A helical minibinder against UPF0234 protein CIG1485E_1561

The starting design was an 85-residue minibinder that laid its second and third helices against a largely helical face of UPF0234 protein CIG1485E_1561.

Target sequence: MADEHSFDISASVDLMEVKNAIETSKKEVGSRFDFKGLKAEIDLNEKDKTITLLSSSDSKIDALKDIVISKLIKRDIPPVAITELKRENASGANTKCTLKLNDTLDSNNAKKITKAIKDEKLKVNASIRGEEVRVTSKSIDELQAVIKLVKGLNLELPLSFRNLK

Starting design: MSRRRIDDDELERHMRRFREAADQLARRTRNGSSADRMLVQYFQQRGERIMAAERRRRRRGGRRDVDNEAFEIFYDYLQILAESF

This is the structural model for those sequences.
Amino acid sequence: MADEHSFDISASVDLMEVKNAIETSKKEVGSRFDFKGLKAEIDLNEKDKTITLLSSSDSKIDALKDIVISKLIKRDIPPVAITELKRENASGANTKCTLKLNDTLDSNNAKKITKAIKDEKLKVNASIRGEEVRVTSKSIDELQAVIKLVKGLNLELPLSFRNLK
Amino acid sequence: MSRRRIDDDELERHMRRFREAADQLARRTRNGSSADRMLVQYFQQRGERIMAAERRRRRRGGRRDVDNEAFEIFYDYLQILAESF
């Protein structure tokens, strides 16, 4: 009888590496002349998995965000690992920006994956299992086609393909 | 802080500086790590998005919301990255 093969699709971020990137980001901000004497704060909330940026203008917020992203990249954390949730006015004519770590595969993205697989008519079974999508097939070639298809969706998540068996 | 508009000469100057910095970074990272190449790609894409947004605003005749300070901070950061390689 034909053997079945499977793998799981998920998203993940190494929180310790994020913490290290934030500490490096704070050091760079402290040494830069363009932030001297200005509000420029970067805070990681590990429980909420958010990064908060506080500065005096949208352009300075964008500069802080660029610093954070560059330090994440140096630790092999891609830019898709964070999403800007909101940007709002704060006291003292400051701007506050909240970034969320994209370390889970949410239901909307999981549905995009299963829909794309269904629309491509690949001979696989894809099911949403909590924060993962399980893909099964009798054919390894079909599973590899799924991986190629899903990577080609360019979802804004740090995708992981695990447990191939 | 008040936002400043940039004129056509300033925009062209920023675009030229961006292209020069991007070429320099690409040459310096050809043999670099995957992280170095990802940094270059990120900042190239960010610069292209800024330029595309500004061109859309000018085509519409609307006031630009991104000020000259944002362009200068961005290009100074690109120069620092290029010097690190």

The structures were all modelled, so every effect on binding is a prediction rather than a measurement.

On binder helix 2, Ala35, Met38, Leu39 and Tyr42 gathered around target Ile73, while Phe43 lay against target Asp66 and Ser70. Binder Asp36 paired with target Lys74, and binder Arg46 with target Asp62 and Asp66. From helix 3, Glu69 reached target Lys60, Ile73 rested on target Ala63, and Tyr77 hydrogen-bonded to target Ser70. Each new design made substitutions in the incumbent, the best binder so far.

Relative to the start, Ala35Ile with Arg46Phe was predicted to bind far worse, and the complex could not be placed reliably. Ala35 had touched target Ile73, where a branched side chain might be crowded. Phenylalanine could not replace Arg46's salt bridges to target Asp62 and Asp66. Either change could have been responsible.

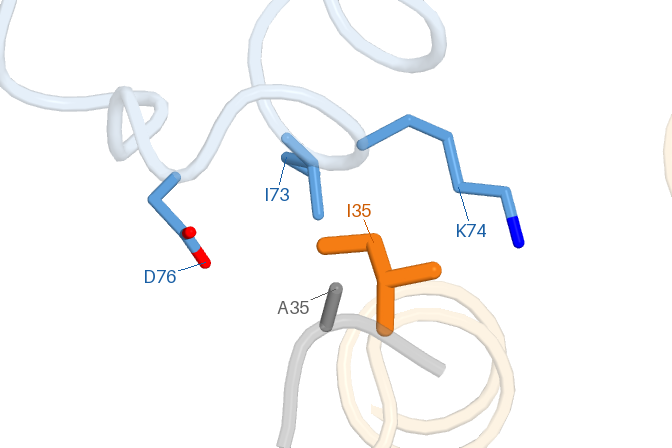
Ala35Ile laid onto the earlier pose near target Ile73, Lys74 and Asp76, with the old side chain gray, the new one orange and target residues blue. Throughout, dashed lines are the polar contacts of just the one model drawn; a bond that most other predictions lack is treated as absent in the text.

After Ser34Asn and Leu39Gly, modelled binding moved downward. Position 34 only grazed target Asp76 either way. Leu39 had covered target Ser70, Ile73 and Lys74, whereas glycine scarcely reached Ile73, and binder Asp36 lost its salt bridge. Stripping away that hydrophobic cover seemed the likelier cause.

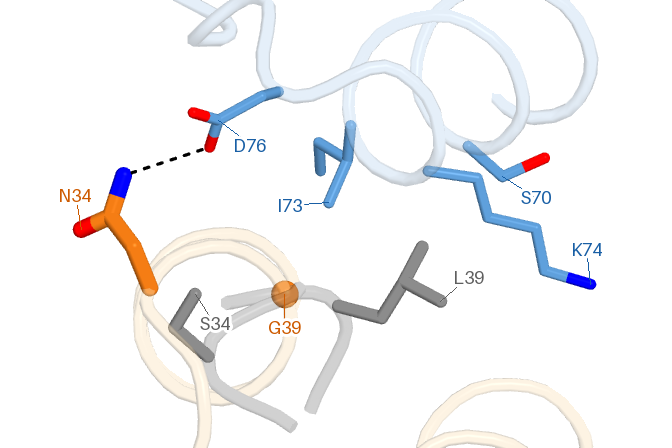
Leu39Gly and Ser34Asn beside target Ser70, Ile73, Lys74 and Asp76.

Leu39Asp with Tyr42Trp was a large predicted impairment, leaving no dependable binding mode. Aspartate would put a charge against the hydrophobic target Ile73. Tryptophan would add bulk and remove the hydroxyl suited to Tyr42's hydrogen bond with target Asp66.

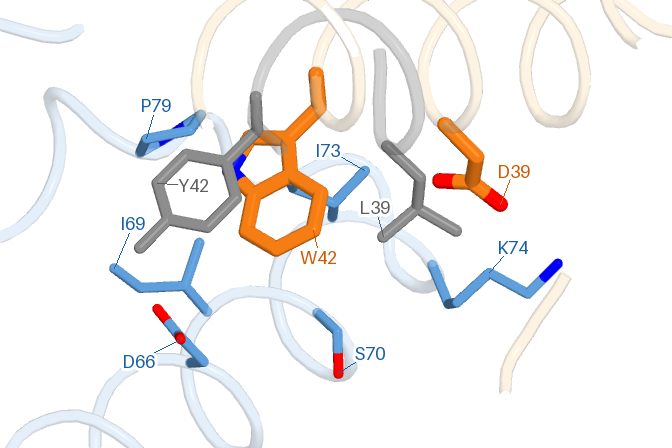
Tyr42Trp and Leu39Asp laid onto the earlier pose near target Asp66, Ser70, Ile73 and Pro79.

The design carrying Asp36Trp and Glu69Ser was predicted to bind worse than the incumbent. Both acids had formed salt bridges, with target Lys74 and Lys60 respectively. Tryptophan found no lasting partner and serine merely brushed target Ser59, so the lost charge pairs plausibly explained the decline.

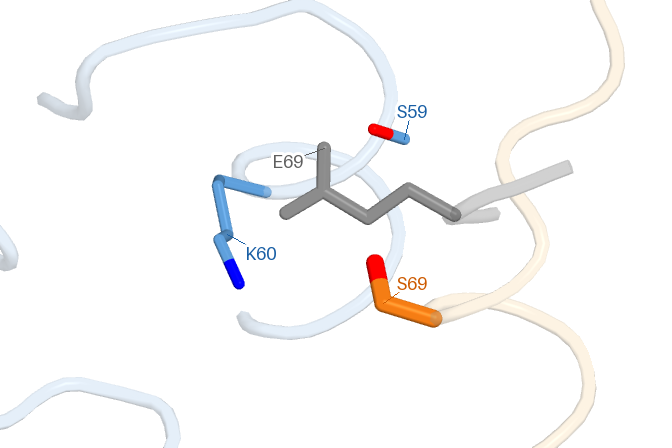
Glu69Ser beside target Ser59 and Lys60.

With Leu39Glu and Arg46Tyr, predicted binding fell steeply, and the binder's position became uncertain. Glutamate brought a charge to leucine's place beside target Ile73, while tyrosine removed the positive charge facing target Asp62 and Asp66. Both looked like poor chemical matches.

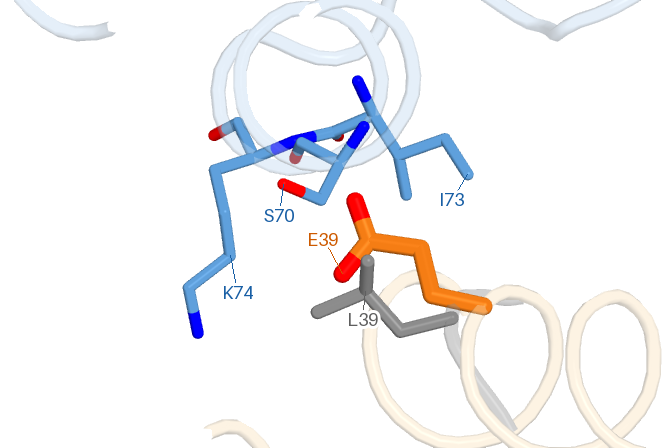
Leu39Glu laid onto the earlier pose near target Ser70, Ile73 and Lys74.

Met15His with Ser84Glu was a predicted improvement and became the incumbent. Position 15, on helix 1, stayed clear of the target. Ser84 had also lacked a steady partner, but glutamate formed a salt bridge with target Lys71. That may have outweighed its proximity to target Glu28 and the loss of binder Arg46's bridge to target Asp62, although a contribution from His15 could not be excluded.

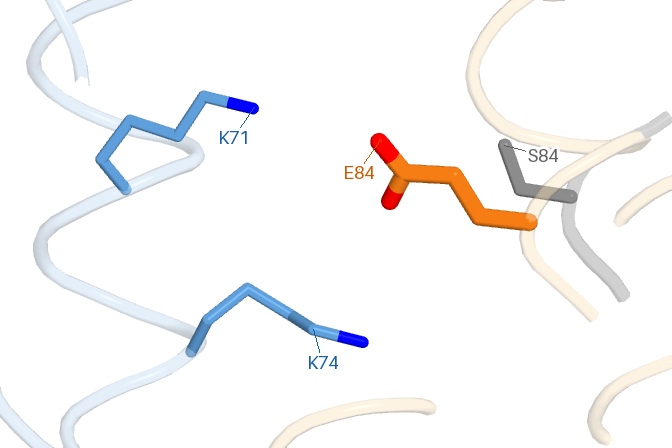
Ser84Glu beside target Lys71 and Lys74.

Against this incumbent, Tyr42Arg with Phe74Tyr was expected to bind far worse, and no convincing complex emerged. Binder Phe74 had only skimmed target Asp66. Tyr42 had hydrogen-bonded to that aspartate while resting against target Ile69, Ile73 and Pro79, a nonpolar surface that arginine would presumably cover less well.

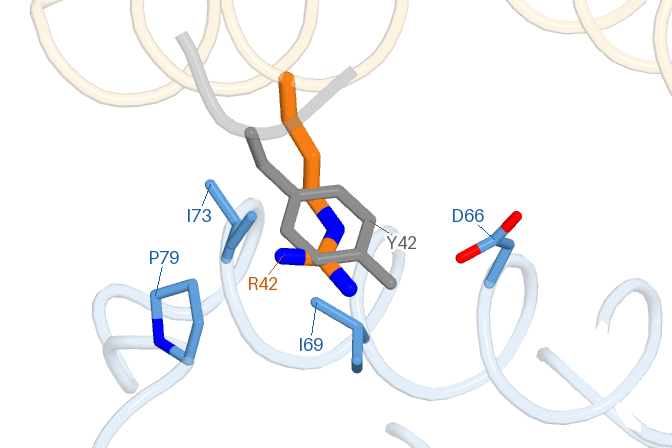
Tyr42Arg with target Asp66, Ile69, Ile73 and Pro79.

Following Arg46Tyr and Glu84Pro, computed binding dropped sharply, with no reliable placement. The substitutions removed the side chains that bridged to target Asp66 and Lys71, and proline may also have disturbed the end of binder helix 3.

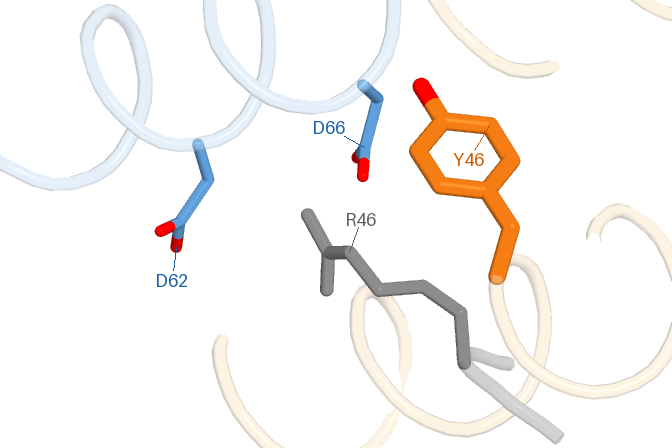
Arg46Tyr with target Asp62 and Asp66.

Arg46Lys with Phe85His was a predicted impairment. Lysine kept both the close contact and the salt bridge with target Asp66. His85 came marginally within reach of target Lys74, where phenylalanine had made no steady contact. These small differences did not explain the result.

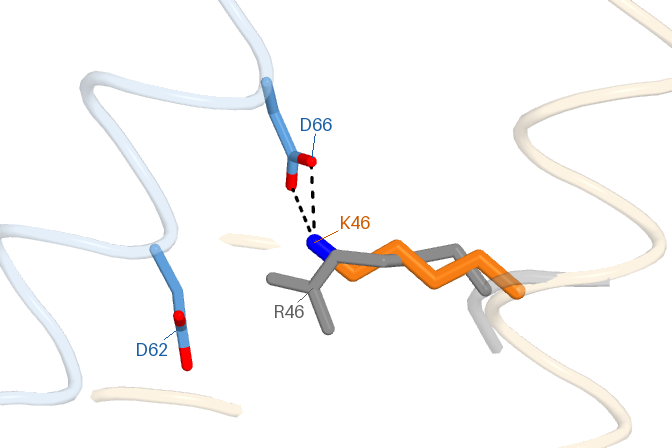
Arg46Lys with target Asp62 and Asp66.

Met38Pro with Tyr77Val was expected to bind worse than the incumbent. Met38 had touched target Ile73, Pro78 and Pro79, but proline kept only a trace of the Ile73 contact and may have strained helix 2. Valine exchanged tyrosine's contacts with target Asp66, Ile67 and Ser70 for Phe33 and Ala63. Gains elsewhere, including binder Ile80 against target Arg32, apparently did not compensate.

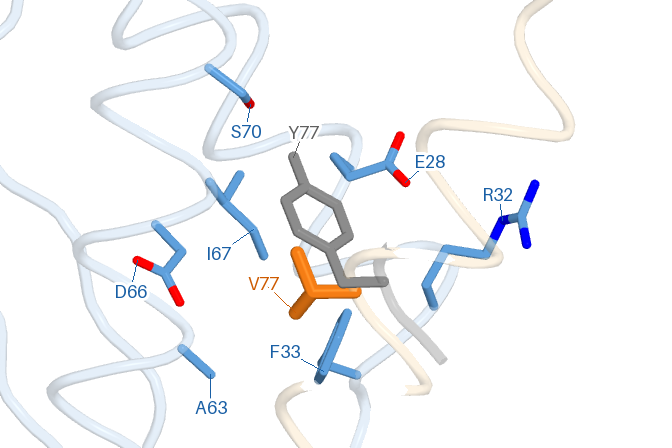
Tyr77Val amid target Arg32, Phe33, Ala63, Asp66, Ile67 and Ser70.

After Leu39Val and Tyr77Ser, predicted binding rose greatly, and both were carried forward. Valine touched target Ser70, Ile73 and Lys74, the last of which leucine no longer reached in the incumbent. Serine gave up tyrosine's contacts and hydrogen-bonded to target Arg32. Binder Ile73 gained a backbone hydrogen bond to that arginine and contact with target Asp34, while helix 2 lost contacts with target Pro78 and Pro79. The smaller side chains may together have let the binder settle toward Arg32.

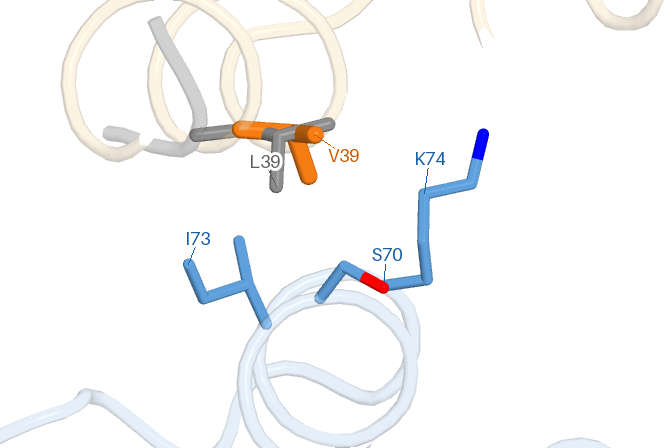
Leu39Val beside target Ser70, Ile73 and Lys74.

Asp76Asn with Ile80Phe was a computed improvement and became the incumbent. Binder Asp76 had sat near the like charge of target Asp34, and asparagine replaced that apparent repulsion with a hydrogen bond. Phenylalanine kept isoleucine's contact with target Arg32 and extended to Glu28, plausibly because a broad ring lies well along such long side chains. Both could have helped.

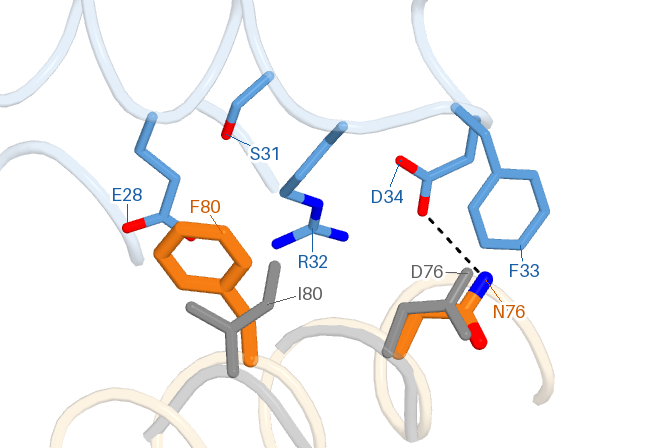
Ile80Phe and Asp76Asn beside target Glu28, Arg32 and Asp34.

Val39Thr with Phe85Ile was predicted to bind about the same, so the incumbent stayed. Threonine, shaped like valine but more polar, held only target Ser70. Binder Ala35 and Met38 picked up contact with target Ile73, perhaps compensating. Ile85 lost phenylalanine's faint touch on target Lys74.

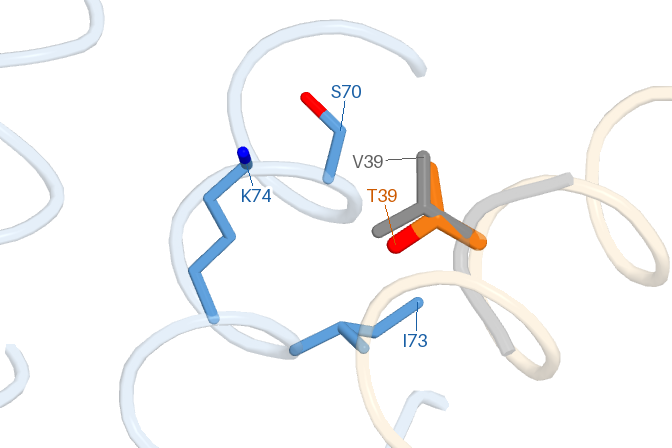
Val39Thr beside target Ser70, Ile73 and Lys74.

With Ser77Asp and Glu84Leu, modelled binding moved far downward. Aspartate turned serine's hydrogen bond with target Arg32 into a salt bridge, but also lay near target Asp66, and binder Ile73 lost its hold on target Arg32 and Asp34. Leucine surrendered the bridge to target Lys71 and gained nothing. Repulsion and the lost anchors probably outweighed the new pairing.

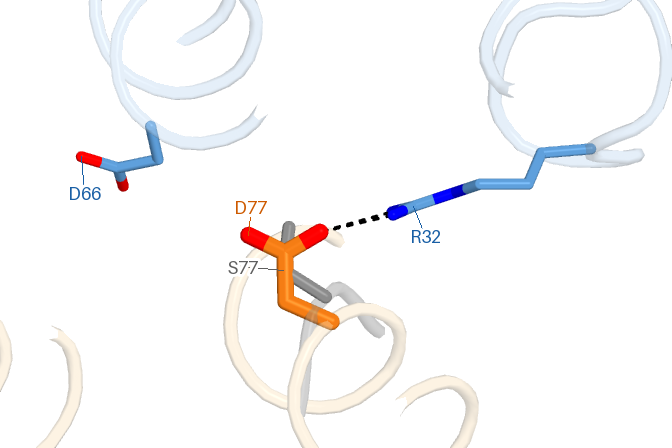
Ser77Asp with target Arg32 and Asp66.

Met38Leu with Arg46Lys was a predicted wash and was not kept. Position 38 only skirted target Ile73 with either side chain. Lysine preserved the salt bridge to target Asp66 with less packing, suggesting that charge mattered most here. His85 may therefore have caused the earlier decline, though that design had a different background.

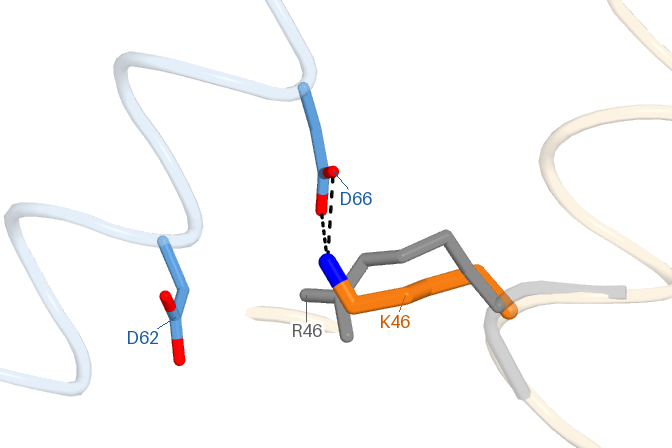
Arg46Lys with target Asp62 and Asp66.

Relative to the incumbent, Asp36Trp with Ser77Asp was predicted to bind far worse, and the model found no trustworthy arrangement. Tryptophan removed the charge paired with target Lys74, while aspartate replaced the serine bonded to target Arg32, presumably approaching target Asp66 again. Neither had been tried alone.

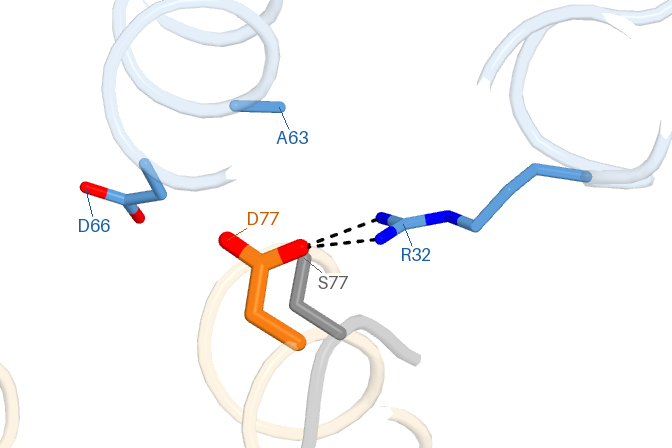
Ser77Asp with target Arg32, Ala63 and Asp66.

The best design overall thus carried Met15His, Leu39Val, Asp76Asn, Tyr77Ser, Ile80Phe and Ser84Glu. It was predicted to bind far better than the start, with a confidently modelled interface.

Final design: MSRRRIDDDELERHHRRFREAADQLARRTRNGSSADRMVVQYFQQRGERIMAAERRRRRRGGRRDVDNEAFEIFYNSLQFLAEEF

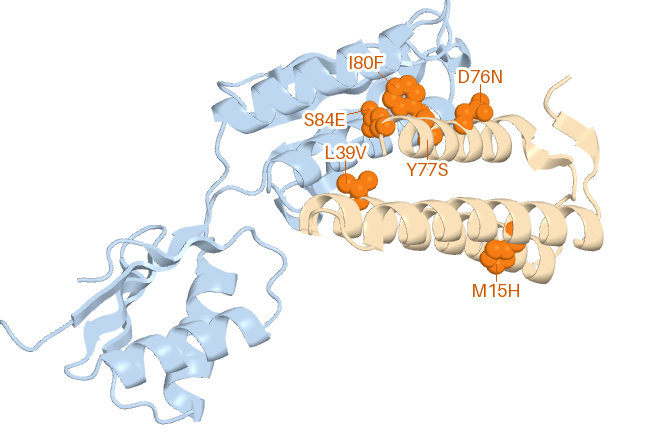
The final complex, with the target pale blue, the binder pale orange and the side chains that differ from the start as orange spheres.

Although the substitutions came in pairs, the predictions favored a consistent chemistry. On binder helix 2, they favored a compact, uncharged side chain at 39, valine or threonine, with Tyr42 and Phe43 covering the target surface from Asp66 to Ile73. On helix 3, they favored binder Ile73 among target Asp34, Phe35 and Ala63, neutral hydrogen bonders at 76 and 77 for target Asp34 and Arg32, and an aromatic ring at 80 against target Glu28 and Arg32. Complementary charges completed the interface: a basic residue at binder position 46 for target Asp66, and acids at 36, 69 and 84 for target Lys74, Lys60 and Lys71.

The designs predicted to bind worse suggested avoiding glycine or acids at binder position 39, replacements for Tyr42, aromatics at 46, aspartate at 77, prolines in the contacting helices, and removal of the acids facing the target's lysines.